Fitting a minibinder to a Brevundimonas helix-turn-helix regulator

How does a small protein grip a surface that is greasy in some places and charged or polar right beside them? The site on this helix-turn-helix transcriptional regulator from Brevundimonas combined a tryptophan and several leucines with serines, arginines and a loop offering backbone hydrogen bonds. A binder had to cover the nonpolar parts without stranding polar groups away from water. Every structure and binding outcome here came from computation, not from experiment.

The target sequence: MTLAQHRAALGLSLEQCAVALGLSPSSKGWLSEIENGKRDASLRLALRIERWSGGAVSAASVCAELRAANDTPSRSEAA

The starting minibinder, 91 residues long: SEEMVEDLVDDVFRTAREKGISPEKAIEEIVREGEGGSPKQFEEWLREYSDEVIRAAEERGADGKKILEALLEQARKEYEEARKLLKRLLS

Predicted starting complex, target first:
């Protein structure tokens, strides 16, 4: 599930989603670019998104560095 | 994208005022929470919009070059912290 799909399923605006993730409401522009794939989340934020979504949105789905790392042997799938 | 410049600078000074901390400390906090996206892309964005960031900070009574340099420094610090965290996750 993508971040955009999860946000829409919860009925959250970009501003509400930013606040839920511990960002300011004015971060809606950054979050919009992240969910549209134009920008990567920071590693810290990507892990927070995964935890916040209960695993529905993987950290690797919003963070290219984690996607690249997952192409290496993975042994930890902490939720 | 210029709209995000104004929003970023407003965030810095609002955070500083609300928490009673320096703008530099506010920058550390907001960038650490992930505002701006990945540190590498954020640094690239800051360099692209550097004149706009300086101007926005000066309009709010600050030394625009110091605010820009603090943002760039924090982006570089967050990049290094992310590399360390990634190494720990892969170990």
């Amino acid at each position: 599930m993508t971040l955009a799909q999860h946000r829409a399923a919860l009925g959250l605006s970009l501003e509400q989603c930013a606040v839920a993730l511990g960002l300011s409401p004015s971060s809606k522009g950054w979050l919009s670019e992240i969910e549209n794939g134009k920008r990567d989340a920071s590693l810290r934020l990507a892990l927070r998104i995964e935890r916040w979504s209960g695993g529905a949105v993987s950290a690797a789905s919003v963070c290219a560095e984690l996607r690249a790392a997952n192409d290496t042997p993975s042994r930890s799938e902490a939720a | 994208s210029e709209e995000m410049v104004e929003d970023l600078v407003d965030d810095v000074f609002r955070t500083a005022r609300e928490k009673g901390i320096s703008p530099e400390k506010a920058i550390e906090e907001i960038v650490r929470e992930g505002e701006g996206g990945s540190p590498k892309q954020f640094e690239e964005w800051l360099r692209e919009y550097s004149d706009e960031v300086i101007r926005a900070a000066e309009e709010r009574g600050a030394d625009g070059k110091k605010i820009l340099e603090a943002l760039l420094e924090q982006a570089r610090k967050e990049y290094e912290e992310a590399r360390k965290l990634l190494k720990r996750l892969l170990s």

In the starting model, the binder's M4, F42 and W45 gathered around the target's W30, while its D11 hydrogen-bonded to the target's S24 and S26. Binder R32 and E33, on helix 2, met target R44 and R48. The binder loop that followed ran along the target's R39 and D40, and helix 4 covered target L43. Each step added mutations to the incumbent, the best design so far, and was compared with it.

The first step, E78Y, was predicted to bind far worse. The binder's E78, on helix 4, had only grazed the target's R44, and with tyrosine there the complex could not be modelled with confidence. Trading a negative charge near an arginine for a bulky ring may have been the trouble, but there were no reliable new contacts to check.

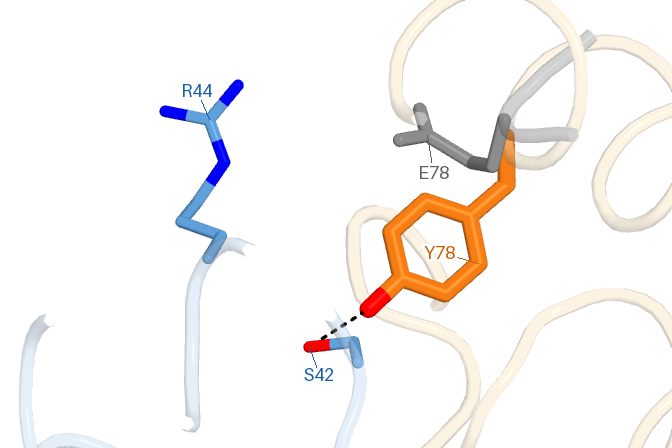
E78Y near the target's S42 and R44, with the old side chain in gray, the new one in orange and target residues in blue. Dashes in these pictures mark polar contacts in a single prediction; a bond that most other predictions lack is treated as absent in the text.

W45Y, on helix 3, left predicted binding essentially unchanged. The tyrosine rested against the target's W30 as the tryptophan had, suggesting that a smaller aromatic ring could do the same job. The starting design remained the incumbent.

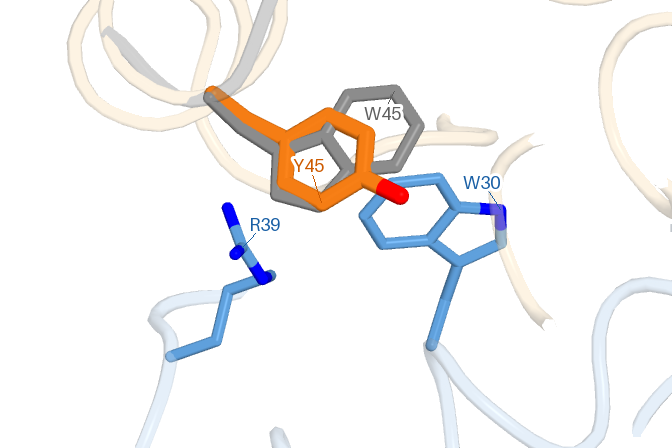
W45Y with the target's W30 and R39.

With D11S/E78R, the design was predicted to bind more weakly. On helix 1, the binder's S11 kept the hydrogen bond to target S24 but lost the one to S26. The new R78 found no lasting partner, and binder G36 lost its backbone hydrogen bond to target R39. A positive charge near the target's R44 could have been unwelcome, though the two mutations could not be judged separately.

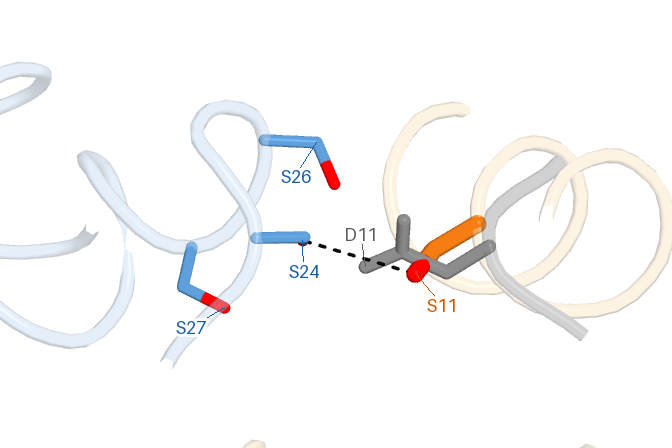
D11S with the target's S24, S26 and S27.

Next came R32D, which was predicted to bind worse. The binder's arginine had lain against the target's R44, despite their like charges, and made a backbone hydrogen bond to it. Aspartate kept that bond and added a salt bridge, but gave up the packing. Nearby, binder G36 switched its hydrogen bond from target R39 to S42, and binder E35 came off target W30. Apparently the new charge pair did not make up for the lost packing and rearranged loop.

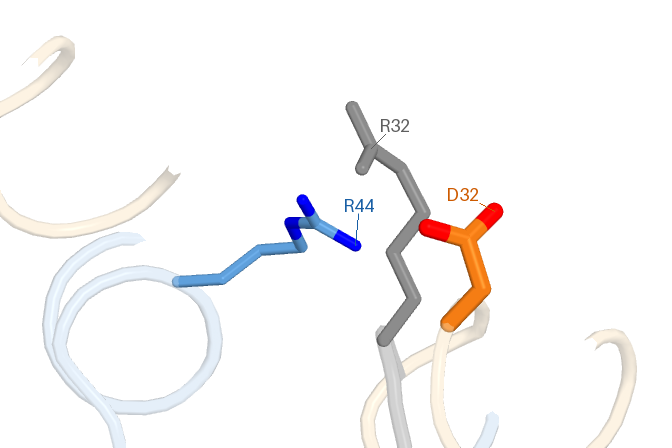
R32D with the target's R44.

R32Y/G36F also gave weaker predicted binding. The binder's Y32 preserved both the packing and the backbone bond with target R44. In the loop, F36 reached target W30, but the glycine's bond to R39 disappeared, and binder E35 lost its contacts with target S27 and W30. The ring may have displaced its neighbors, although either mutation could have been responsible.

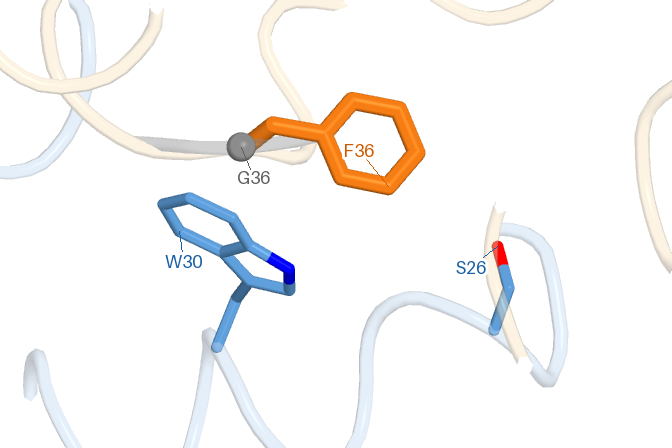
G36F with the target's S26 and W30.

The pair D7S/P39Y was predicted to bind worse than the incumbent. On helix 1, the binder's D7 had rested on target S26, which the serine scarcely reached. At the start of helix 3, P39 had sat against target S42, whereas the tyrosine held no consistent contact. The bond from binder G36 to target R39 went too, as did the packing of binder R32 on target R44. Proline suits the start of a helix, so its removal may have loosened the adjoining loop.

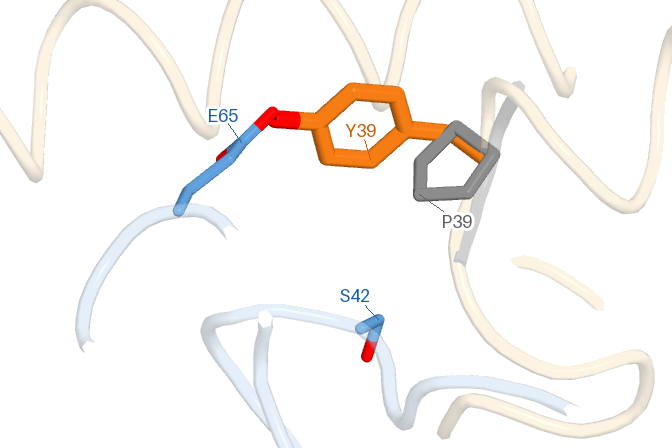
P39Y with the target's S42 and E65.

For W45F/S91A, predicted binding was about the same. Phenylalanine took over the contact with the target's W30, and the binder's terminal residue 91 stayed out of the interface in either form. Position 45 again seemed tolerant of a different aromatic ring, but the incumbent stood.

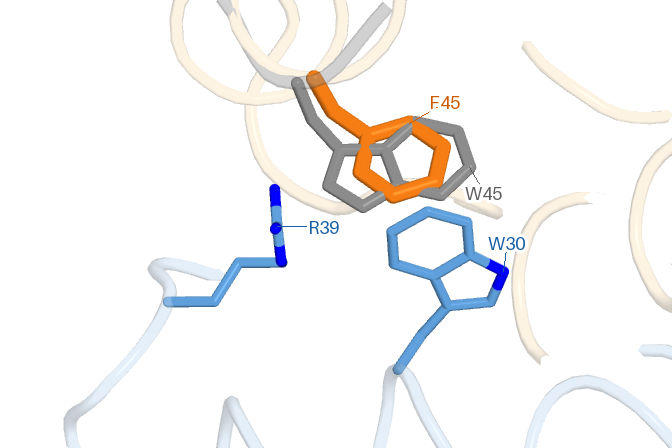
W45F with the target's W30 and R39.

E35A made no appreciable difference to predicted binding. This loop glutamate had hydrogen-bonded to the target's S27 and leaned on W30, while alanine only brushed those residues and L23. Binder D7 also lost its packing on target S26. The glutamate's contacts were perhaps worth little overall, as often happens with polar groups that water can satisfy equally well. The mutation was not kept.

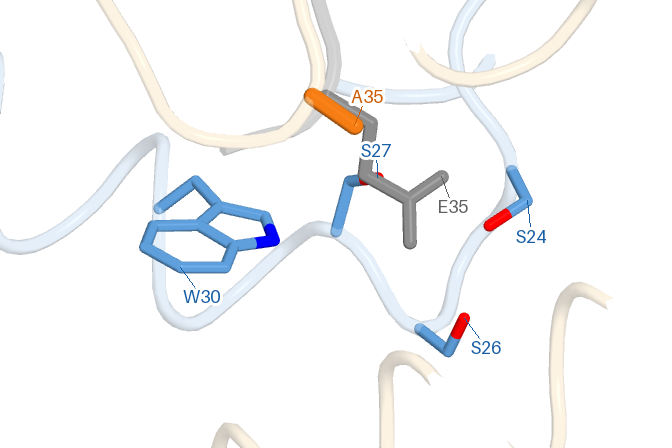
E35A with the target's S24, S26, S27 and W30.

G36F/G37A was predicted to bind much more weakly. The binder's F36 packed against target W30 and made a backbone bond to S42 in place of the glycine's bond to R39. Its neighbor G37 had skimmed the target loop from R39 to S42, and as alanine it pressed on W30 and R39. Meanwhile, binder R32, E35 and S38 lost their packing on target R44, W30 and D40, respectively. Glycine permits close approaches and unusual backbone angles, and this loop probably depended on one or both.

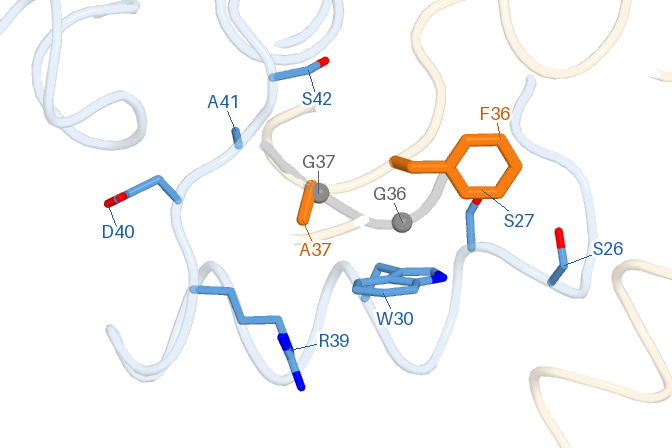
G36F/G37A with the target's S26, S27, W30 and the loop from R39 to S42.

W45F/A82S was predicted to bind better, and it became the incumbent. The binder's F45 still lay against target W30. On helix 4, A82 had packed on target L43, whereas serine only lightly touched L43 and E65, and binder L86 now settled onto L43. Binder D11 lost its bond to target S26. Since W45F had been neutral alongside S91A, a small adjustment of helix 4 by the serine was a plausible explanation, but A82S was never tried alone.

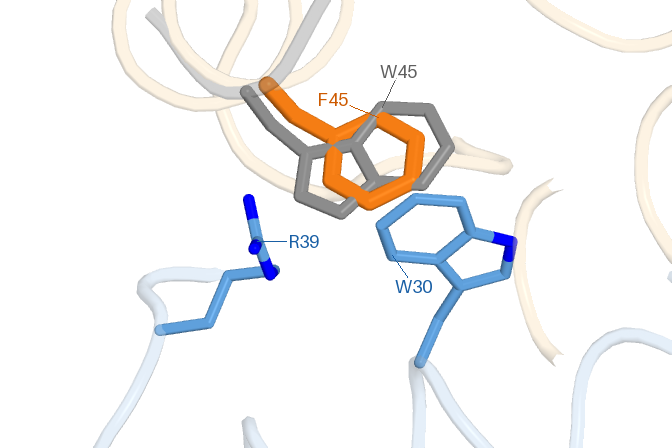
W45F with the target's W30 and R39.

On that background, R32Y was predicted to bind far worse. Tyrosine still packed against the target's R44, but this time the backbone hydrogen bond was gone. The binder loop shifted as well: G36 traded target R39 for S42, E35 lost its bond to target S27, and Q41 lost its backbone bond to target R39. Taken with the aspartate result, this suggested that the long, flexible arginine helped keep the neighboring loop seated.

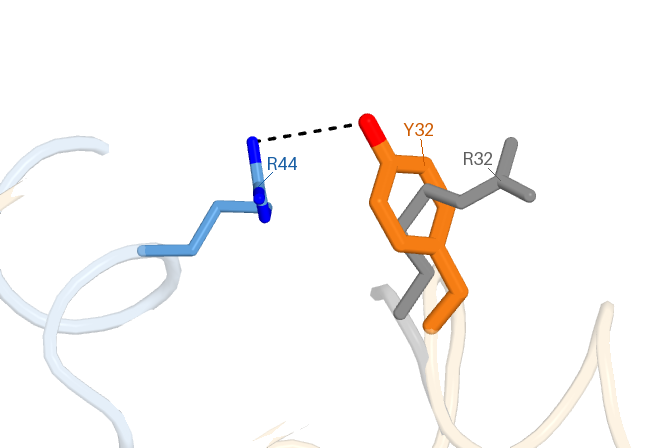
R32Y with the target's R44.

The step to D11N gave a design predicted to bind more tightly, which took over as incumbent. The binder's aspartate had hydrogen-bonded to target S24, while the asparagine merely skirted S24, S26 and S27. Those contacts did not explain the gain. One possibility was that a neutral amide cost less than a carboxylate to shield partly from water beside these serines.

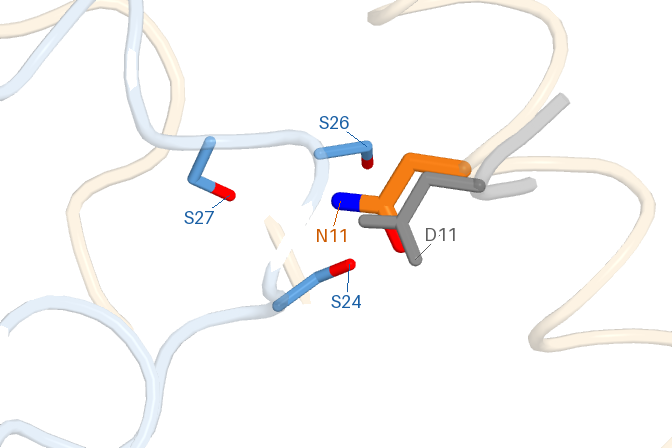
D11N with the target's S24, S26 and S27.

With F42W, on helix 3, predicted binding fell sharply. The phenylalanine had packed on the target's W30, but the larger tryptophan made no stable contact with the target. Binder E35 lost its hold on W30 too, and binder E33 lost its backbone bond to target R48. Unlike position 45, this spot seemed unable to accommodate the bigger ring.

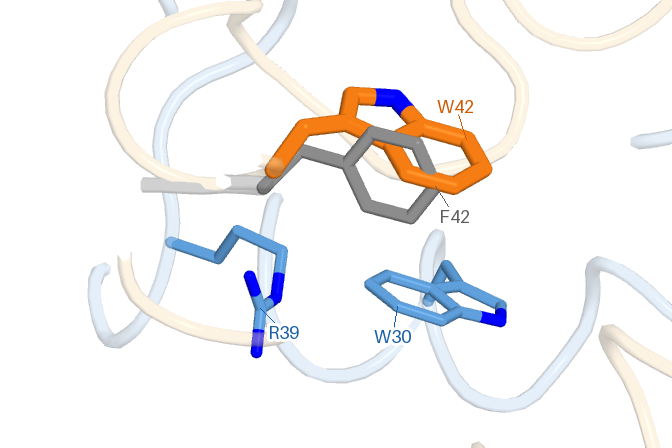
F42W with the target's W30 and R39.

E35G was predicted to bind far more weakly. The binder's glutamate had been hydrogen-bonding to target S27 and W30 and packing on W30, and glycine hardly touched either. Binder G36 lost its bond to target R39, and new contacts from binder M4 and N11 did not compensate. Alanine had been tolerated here in the starting design, so the missing carboxylate was unlikely to be the whole explanation. A run of four glycines may simply have left the loop too floppy.

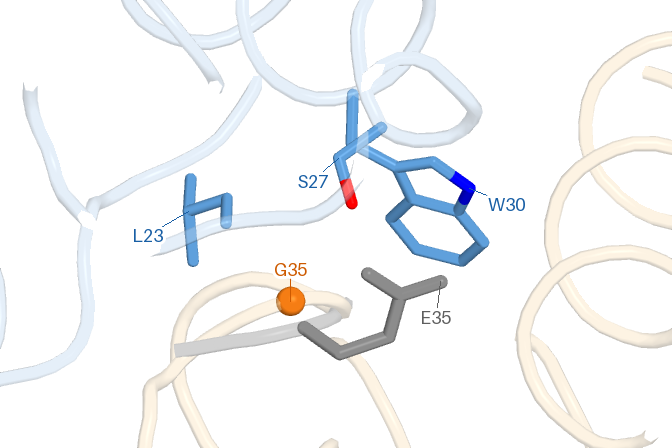
E35G with the target's L23, S27 and W30.

G37M was likewise predicted to bind much worse. Where the binder's glycine had lightly touched the target loop, methionine packed against target W30 and R39. New hydrogen bonds appeared around the binder loop, but binder E33 lost both its salt bridge and its backbone bond to target R48, and binder E35 lost its bond to target S27. As with the earlier alanine, a side chain here seemed to gain local contact by pushing the surrounding interface out of place.

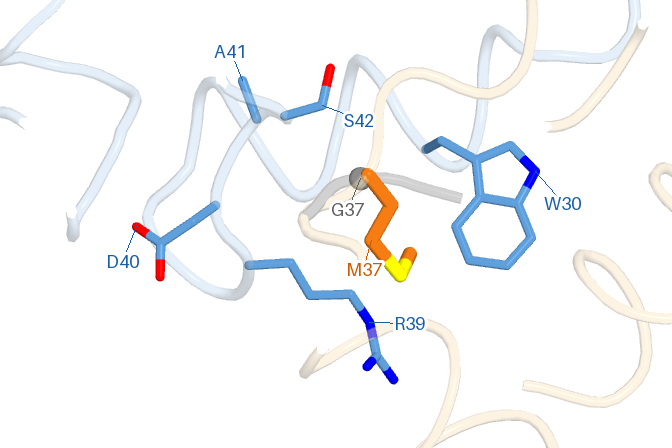
G37M with the target's W30 and the loop from R39 to S42.

L86W, on helix 4, produced a design predicted to bind worse. Leucine had touched the target's L43, and tryptophan extended that contact to E65 and A69. Binder M4 and L8 also gained packing on target G29 and W30. The wider coverage did not account for the loss, though a large ring beside a charged glutamate may have been a poor fit.

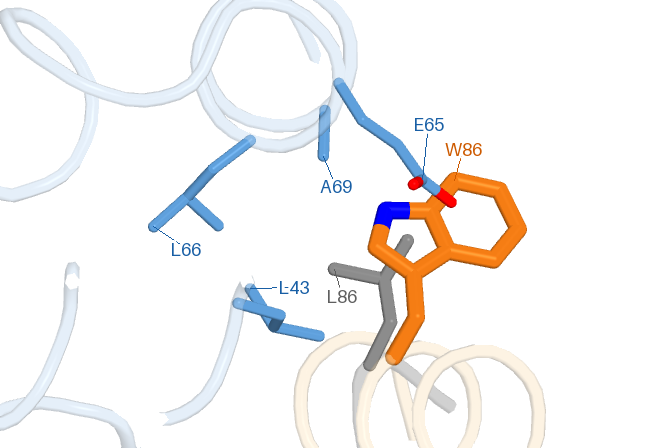
L86W with the target's L43, E65, L66 and A69.

R14E weakened predicted binding. The binder's arginine, on helix 1, had been just within reach of target S24 and S26, and the glutamate made no persistent contact. Together with D11N, this hinted that negative charge on this part of the binder was unfavorable, although the shorter reach could also have mattered.

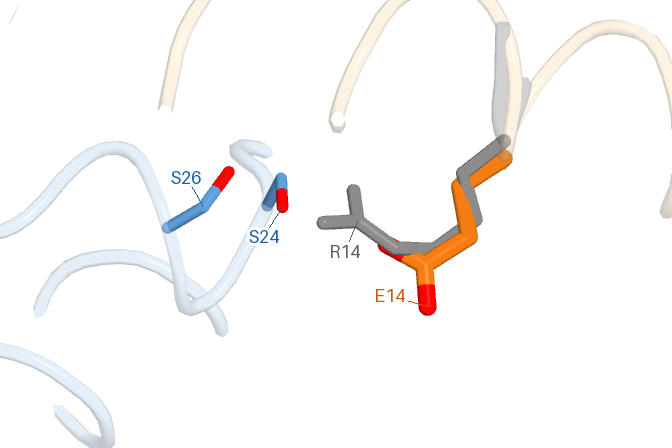
R14E with the target's S24 and S26.

Q74A was predicted to bind better and replaced the incumbent. Neither side chain at this helix 4 position made regular contact with the target. Elsewhere, binder M4 gained packing on target G29, and binder Q41 lost its packing on target D40. These small shifts offered no clear explanation. Alanine favors helices, so it may have helped indirectly by steadying the binder.

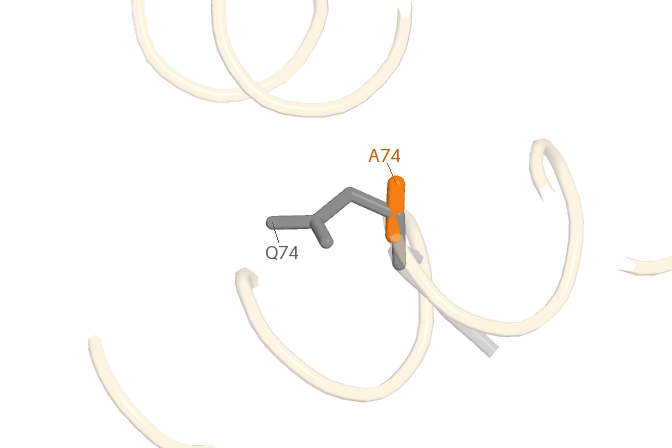
Q74A, with no target residue close enough to be drawn.

The best design overall carried D11N/W45F/Q74A/A82S. It was predicted to bind far better than the start, with a confidently modelled interface.

Its sequence: SEEMVEDLVDNVFRTAREKGISPEKAIEEIVREGEGGSPKQFEEFLREYSDEVIRAAEERGADGKKILEALLEAARKEYEESRKLLKRLLS

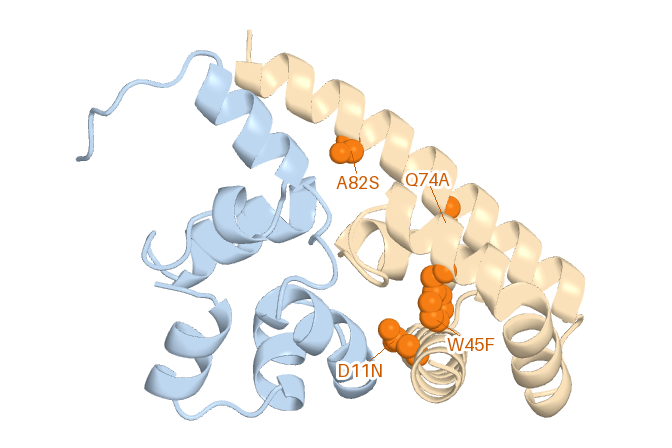
The whole final complex, with the target in pale blue, the binder in pale orange and side chains that differ from the start as orange spheres.

So what did this target want? The predictions favored a close nonpolar fit around its W30, supplied by binder M4, a phenylalanine at 42 and an aromatic ring of almost any size at 45. Its L43, L47 and A69 were covered by the binder's leucines at 85, 86, 89 and 90, with a small residue at 82. Its arginines were met by binder E33 and E78, which formed salt bridges to R48 and R44 in the final model, and by R32, which fared better against R44 than either replacement. Beside the target's serines, the predictions preferred a neutral N11 and an R14 that ended up hydrogen-bonded to S26. Away from the interface, they preferred alanine at binder position 74.

They also favored preserving the binder's loop and the start of helix 3, with glycines at 36 and 37, a residue larger than glycine at 35, and S38, P39 and Q41 lying along the target loop from R39 to S42. They argued against side chains on the loop glycines, tryptophan at 42 or 86, tyrosine at 32 or 78, and an acid at 14 or 32. In these models, an extra contact counted for little when it disturbed the fit around it.